# Mutating a minibinder against LALA0S10e01420g1_1

The target is the Lachancea protein LALA0S10e01420g1_1: MESNPCFISLIDHNDRPLLIHVAKSENQDIDSVFKFNTFSNISLDYFGSDLYEWMNTSQKGRDIKDLFQLEGVSVYGKLIKQTSLKIVVGFWSKTDHSDETLENVFNDISRLYIRCKFNPFSNSDEDLIEQLQKKFDERF

The starting design is a 68-residue minibinder: MIVSPDFFSEEVQEKFSGLFEFIEVDPESFSEELISEVEKDKKLFSEYKKNGSLSKKELEEFLSFFLD

Here is the predicted structure of the unmutated complex.
Amino acid sequence: MESNPCFISLIDHNDRPLLIHVAKSENQDIDSVFKFNTFSNISLDYFGSDLYEWMNTSQKGRDIKDLFQLEGVSVYGKLIKQTSLKIVVGFWSKTDHSDETLENVFNDISRLYIRCKFNPFSNSDEDLIEQLQKKFDERF
Amino acid sequence: MIVSPDFFSEEVQEKFSGLFEFIEVDPESFSEELISEVEKDKKLFSEYKKNGSLSKKELEEFLSFFLD
Repeated sequence: MESNPCFISLIDHNDRPLLIHVAKSENQDIDSVFKFNTFSNISLDYFGSDLYEWMNTSQKGRDIKDLFQLEGVSVYGKLIKQTSLKIVVGFWSKTDHSDETLENVFNDISRLYIRCKFNPFSNSDEDLIEQLQKKFDERF
Repeated sequence: MIVSPDFFSEEVQEKFSGLFEFIEVDPESFSEELISEVEKDKKLFSEYKKNGSLSKKELEEFLSFFLD
């Protein structure tokens, strides 16, 4: 059973991808990479359709939404309301990915993002995206 | 121990303020573990600003969030 996502997408407040990470086992095929980029774009429609709920859901905590399932991939999303950062995660639907696994994956993504974005000691010459990609390659 | 003034430059302080604000405006989005780690950093940063120094152990605790 694979508990590792097949793709992760971070999307900024302008609805532009900051990073699309494709798992090493999946990045051997350019069609797969294109497919996961497409799934990332599709997810934007689902965030928009639930905008009221996402903007007003403050007491539930770590809300992970089941966005859609397509081509054997289950796609989940989380909106960090105040910054409009969107986190999108895909798993092969046949893998065993419990609610706990989902929470751990989203927590790890958030932690890595914050560590890279707000690291006061990182060299300003390095690209945030390159640092995030390196960390995601190491973790996922 | 005393850290150098360059260690806590204005740019470093701005990044810490940004981190604290990022968590504080939407704490429901983050795990209790992450919030606890950030709150510890906030407390150590506040102690530094008040006392003008951190011990070596306090500095290591402060940095561990970013280095792990």

The site combines a hydrophobic surface, formed by target I80, I114, F118, P120 and F121, with the basic target residues R111 and R115. The binder meets it with three helices and their adjoining loops. All structures and binding outcomes here are computational predictions, and none comes from an assay. Each design is compared with the best so far, called the working design, and its mutations are carried forward only if it improves on it.

## V25->T + D68->E

Binder V25, in helix 1, rests against target Q82, while the terminal D68 lies against target R115 and hydrogen-bonds to it through its backbone. Swapped into the working design, the pair does not appreciably alter predicted binding. T25 keeps its contact and E68 keeps the backbone bond, as might be expected of conservative changes. The starting design stays.

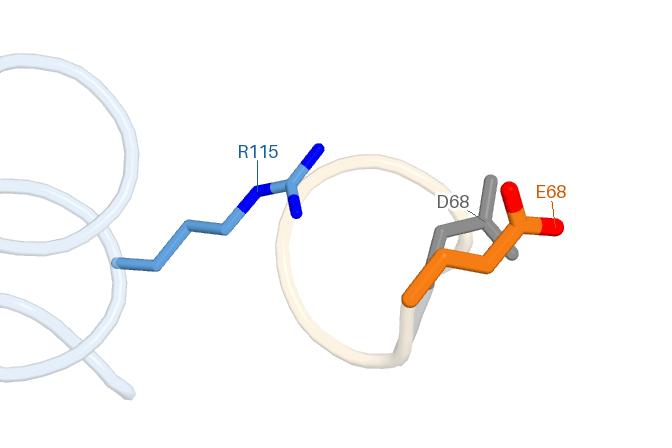
D68->E beside target R115, with the old side chain gray, the new one orange and the target's residues blue. The close-ups each come from a single predicted structure, whose polar contacts are dashed; a bond that most other predictions lack is treated as absent in the text.

## V12->W + S29->V

Binder V12, in helix 1, touches target P120, and the loop residue S29 touches target I80 while its backbone bonds to target K78. Introduced into the working design, these mutations produce a predicted loss in binding. The binder can no longer be placed reliably. Either larger side chain may crowd its surroundings.

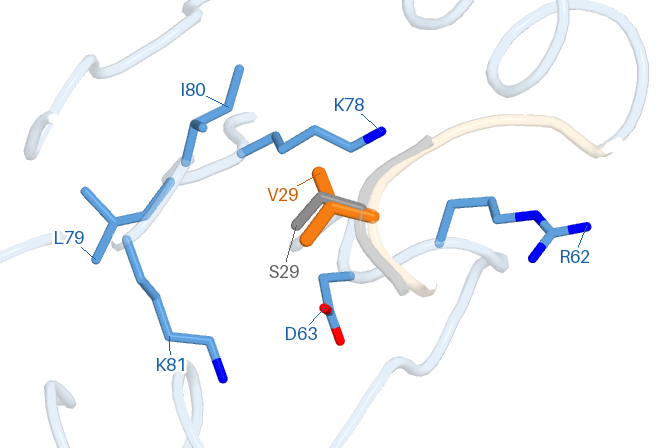
S29->V among target D63, K78, I80 and K81.

## I23->L + F30->D

Binder I23, in helix 1, only grazes target I114, whereas the loop residue F30 nestles against target I80, S110 and I114. Swap in this pair and the design is expected to end up a far weaker binder. No dependable complex emerges. Placing a carboxylate on a largely hydrophobic patch seems a likelier cause than exchanging isoleucine for leucine.

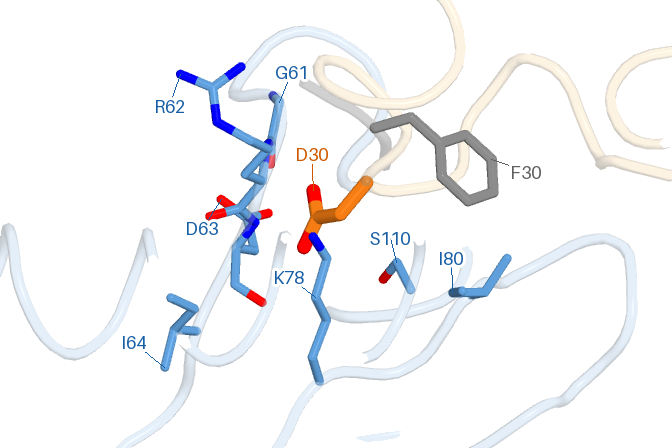
F30->D, overlaid on the earlier pose, near target K78, I80 and S110.

## V12->Q + E32->D

Binder V12 sits against target P120, and E32, in helix 2, has no lasting target contact. The predicted affinity conferred by these mutations exceeds that of the working design. Q12 still touches target P120 and adds a hydrogen bond to its backbone, although binder F7 loses contact with target F121. The amide's new bond plausibly explains the gain, but D32 may contribute. Both mutations are kept.

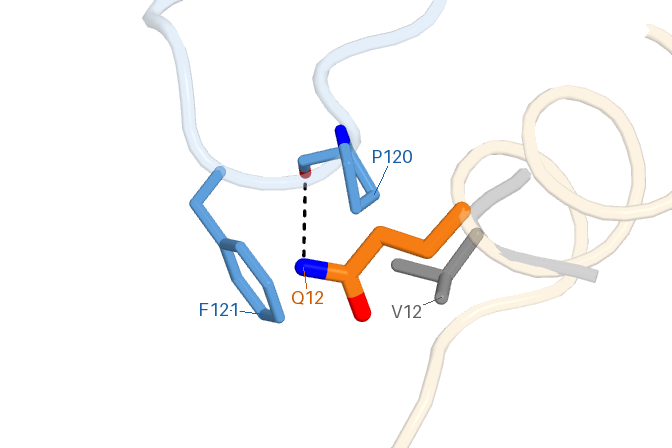
V12->Q beside target P120 and F121.

## S29->R + F30->V

In the binder's central loop, the S29 backbone bonds to target K78, and F30 covers target I80, S110 and I114. With this double mutation, affinity for the target will probably decrease sharply. The binding geometry becomes uncertain. Valine may be too short to fill the space the ring occupied, and arginine may be unwelcome beside the target's lysines.

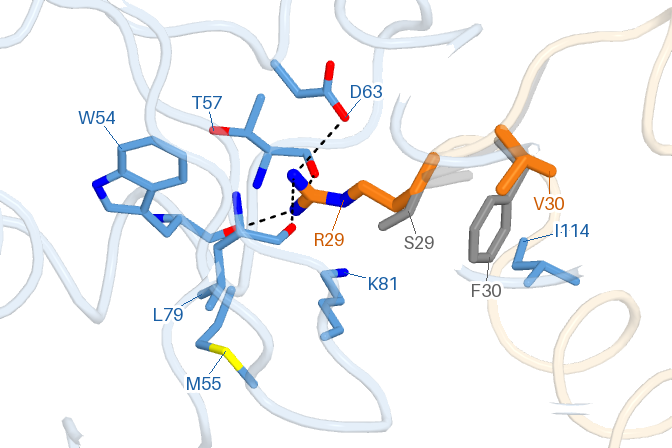
S29->R + F30->V near target D63, L79, K81 and I114.

## F8->N + L63->I

Binder F8, in the opening loop, and L63, in helix 3, both lean on target F121. Swapped into the working design, the changes impair predicted binding. I63 maintains its contact, but N8 has no steady partner, suggesting that the lost aromatic packing is the main cost.

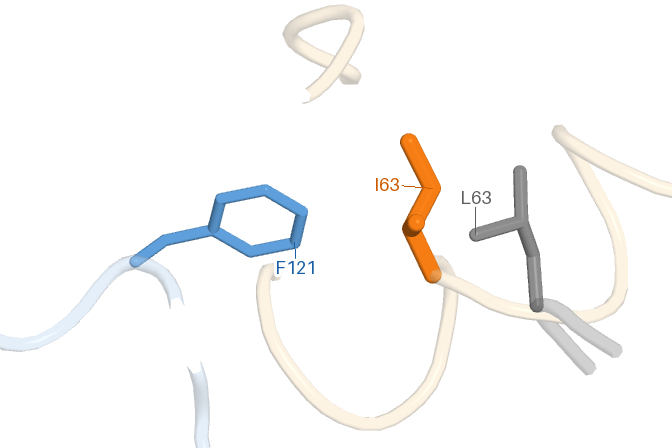
L63->I beside target F121.

## L19->F + I35->D

Binder L19, in helix 1, meets target F118, while I35, in helix 2, makes no consistent target contact. Introduced together, the mutations produce a large loss in computed binding. With no trustworthy pose, the cause is unclear. Phenylalanine may overfill the interface, or aspartate may destabilize the binder's own helical packing.

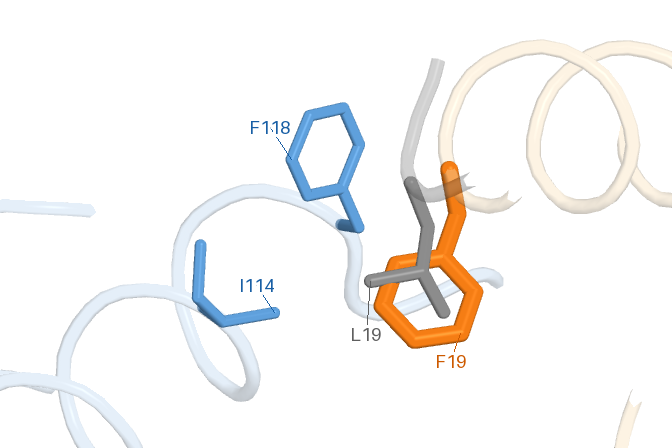
L19->F beside target I114 and F118.

## L63->K + F65->W

In binder helix 3, L63 touches target F121, while F65 touches target I114 and R115 and bonds to the latter through its backbone. Swap in both and the design ends up a far stronger predicted binder. K63 still meets target F121, presumably with its aliphatic stem. W65 keeps both interactions with target R115 but leaves target I114, which binder L19 now reaches. The binder's F30 backbone also gains a bond to target K60. A broad indole suits packing against arginine, though neither mutation can be credited alone. Both are kept.

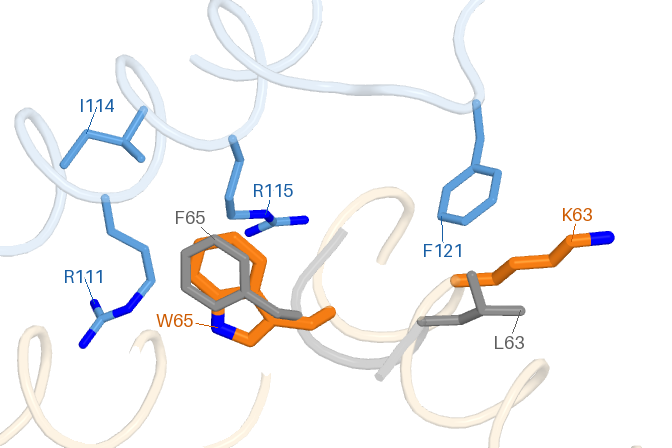
L63->K + F65->W with target R111, I114, R115 and F121.

## D6->E + F22->V

Binder D6, in the opening loop, has no stable target contact, and F22, in helix 1, spans target T83, I114 and F118. The modelled affinity conferred by the pair exceeds that of the working design. E6 remains unengaged, and V22 touches target Q82 and F118. Some packing is lost elsewhere, but binder K15, S31 and D68 gain contacts with target N119, N107 and K135, respectively. The smaller valine may let the binder settle differently. Both mutations are kept.

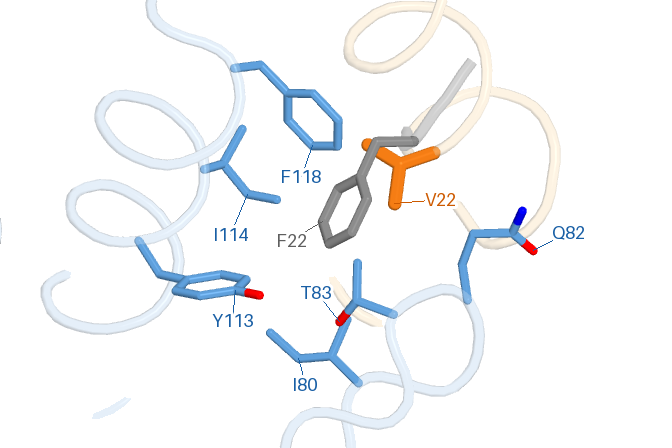
F22->V among target Q82, T83, I114 and F118.

## S29->A + L67->F

Binder S29 bonds through its backbone to target K78. L67, in helix 3, does likewise to target K135 and also touches target F121. With these substitutions, affinity will probably decrease. Those contacts all survive, and F67 also reaches target N119, but binder K15 loses its hold on target K117 and N119. The larger ring may displace it.

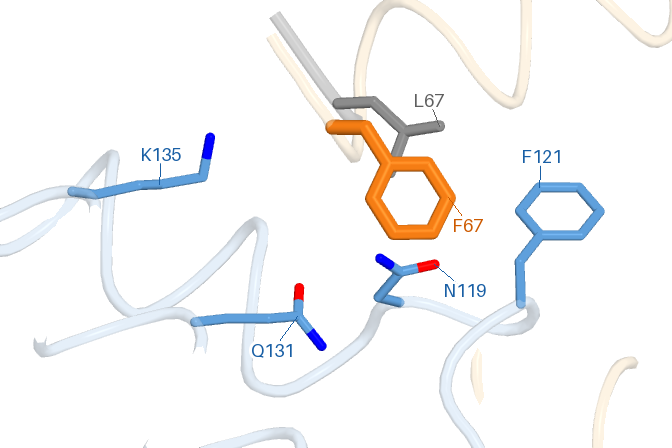
L67->F among target N119, F121, Q131 and K135.

## F16->L + D68->N

Binder F16, in helix 1, lies against target P120, and the D68 backbone bonds to target K135. Swapped into the working design, this pair impairs computed binding. L16 retains its contact and N68 adds a backbone bond to target R115, while binder K15 shifts its bond from target K117 to N119. Losing a ring against proline, or a negative charge near basic residues, could explain the decline.

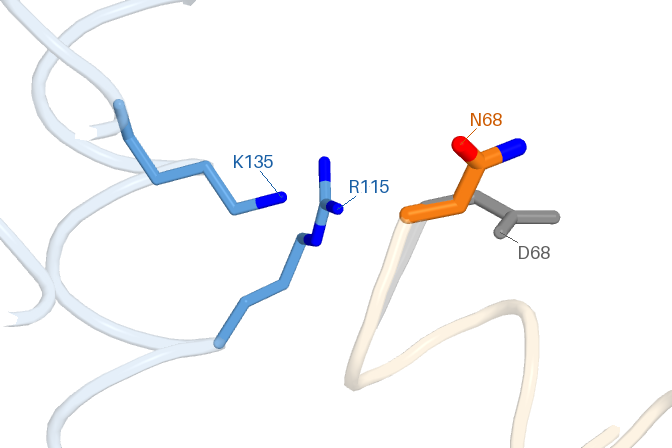
D68->N beside target R115 and K135.

## L34->K + L67->N

Binder L34, in helix 2, rests on target R111, and L67 engages target F121 and K135. Introduced into the working design, the mutations produce a large predicted loss in binding. K34 stays against target R111, bringing like charges together, while N67 leaves target F121 and only brushes target K135. Repulsion and lost hydrophobic contact may both contribute.

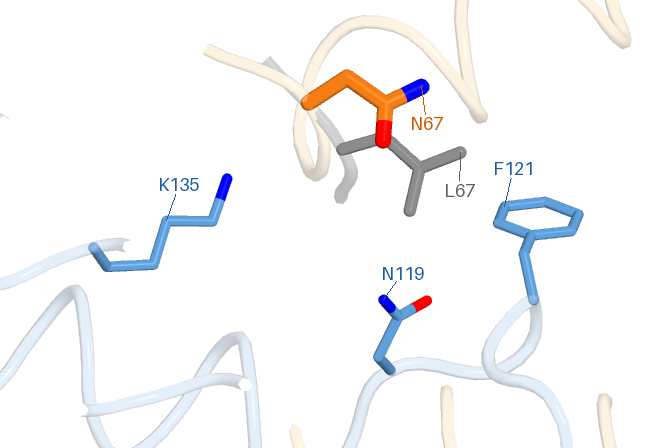
L67->N with target N119, F121 and K135.

## L19->T + E28->L

Binder L19 contacts target F118, and the loop residue E28 contacts target S58. Swap in these two and the design is predicted to be a much weaker binder. Its position on the target is unresolved. Threonine is shorter, more polar and less suited to a helix than leucine, but losing the glutamate may matter too.

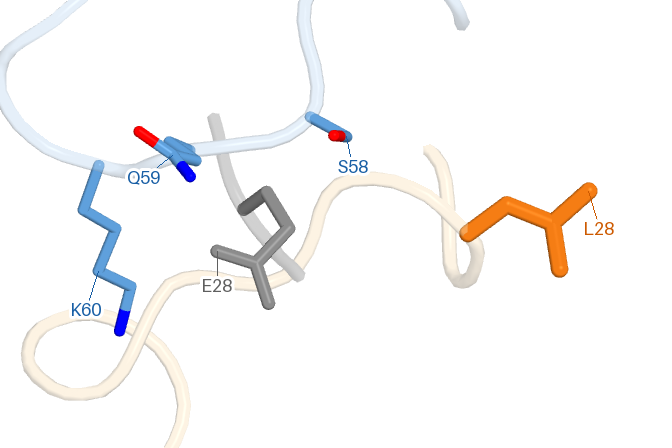
E28->L, overlaid on the earlier pose, near target S58, Q59 and K60.

## Q12->M + E37->I

Binder Q12 hydrogen-bonds to the backbone of target P120, and E37, in helix 2, forms a salt bridge with target R111. The expected affinity conferred by this pair trails far behind that of the working design. No reliable arrangement is found, perhaps because neither nonpolar replacement can supply its predecessor's polar interaction.

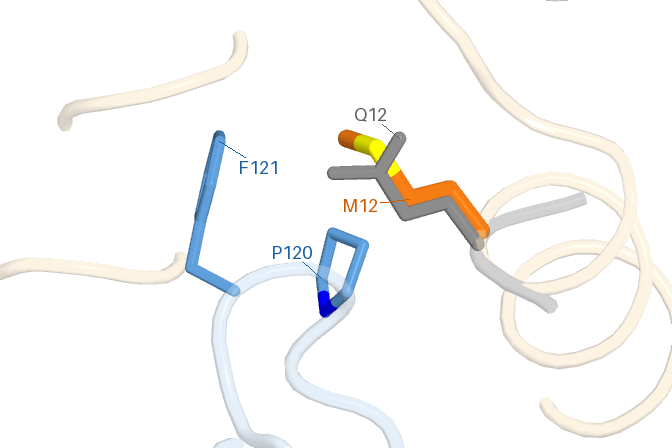
Q12->M beside target P120 and F121.

## V22->S + L34->Q

Binder V22 sits against target Q82 and F118, and L34 against target R111. With both replaced, affinity will probably fall steeply. The complex is too uncertain for its contacts to be read. Both mutations put polar groups where hydrocarbon did the packing, which likely makes burial less favorable.

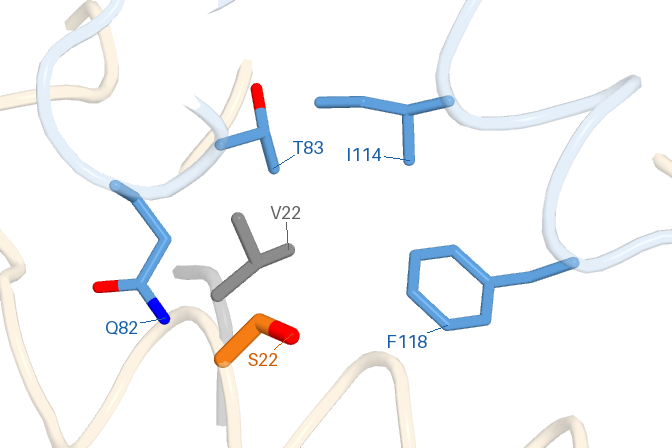
V22->S among target Q82, T83, I114 and F118.

## F8->A + E21->W

Binder F8 presses on target F121, while E21, in helix 1, scarcely reaches target Q82. Swapped into the working design, the changes severely impair predicted binding. W21 now lies against target Q82, but A8 has no steady contact and binder L59 also loses target F121. The added contact apparently cannot offset uncovering that aromatic ring.

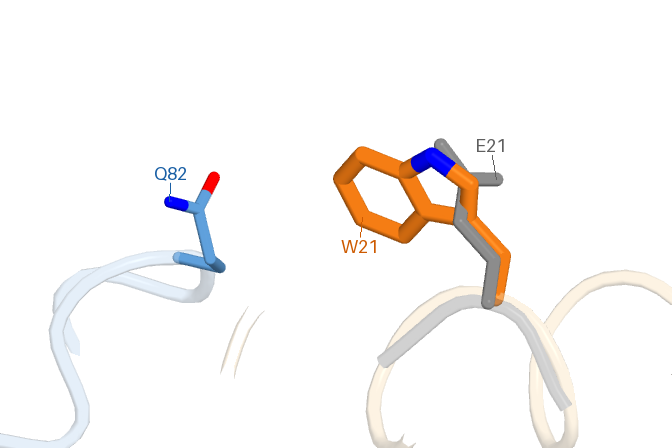
E21->W beside target Q82.

## The resulting design and what the target wants

The best design carries D6->E + V12->Q + F22->V + E32->D + L63->K + F65->W. Its interface is modelled with confidence, and it is predicted to bind far better than the starting design.

Its sequence is: MIVSPEFFSEEQQEKFSGLFEVIEVDPESFSDELISEVEKDKKLFSEYKKNGSLSKKELEEFKSWFLD

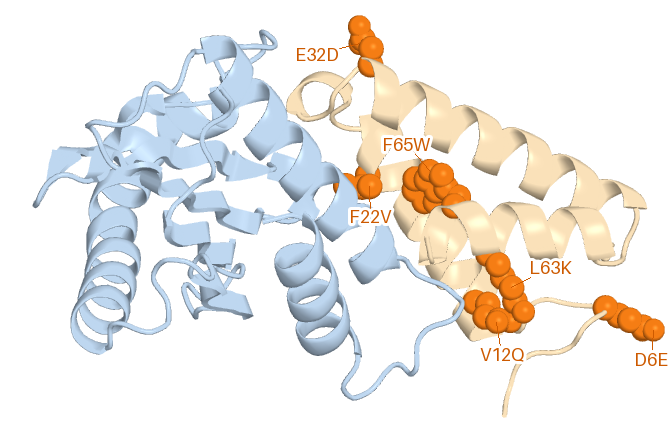
The final complex, with the target pale blue, the binder pale orange and side chains that differ from the start as orange spheres.

Because mutations come in pairs, preferences at single positions remain inferences. The predictions favor hydrophobic cover over target F118, P120 and F121. Binder F8, L59, F62, K63 and L67 gather around target F121, F16 meets target P120, L19 and V22 meet target F118, and F66 spans all three. Binder position 8 appears to need an aromatic ring, positions 19 and 67 suit leucine, and position 22 can be small provided it stays nonpolar. Elsewhere, the favored binder has F30 against target I80 and I114, W65 against target R115, and L34 against target R111.

Among polar contacts, the predictions favor binder Q12 bonding to the backbone of target P120, K15 bonding to that of target K117, and the acidic E37 and D32 pairing with target R111 and K60, respectively. Conservative changes at binder positions 25 and 68 can be tolerated, whereas every design that replaces S29 fares worse. The predictions most clearly disfavor designs that remove the binder's rings at 8 or 30, make positions 19, 22, 34 or 67 polar, or make both 12 and 37 nonpolar.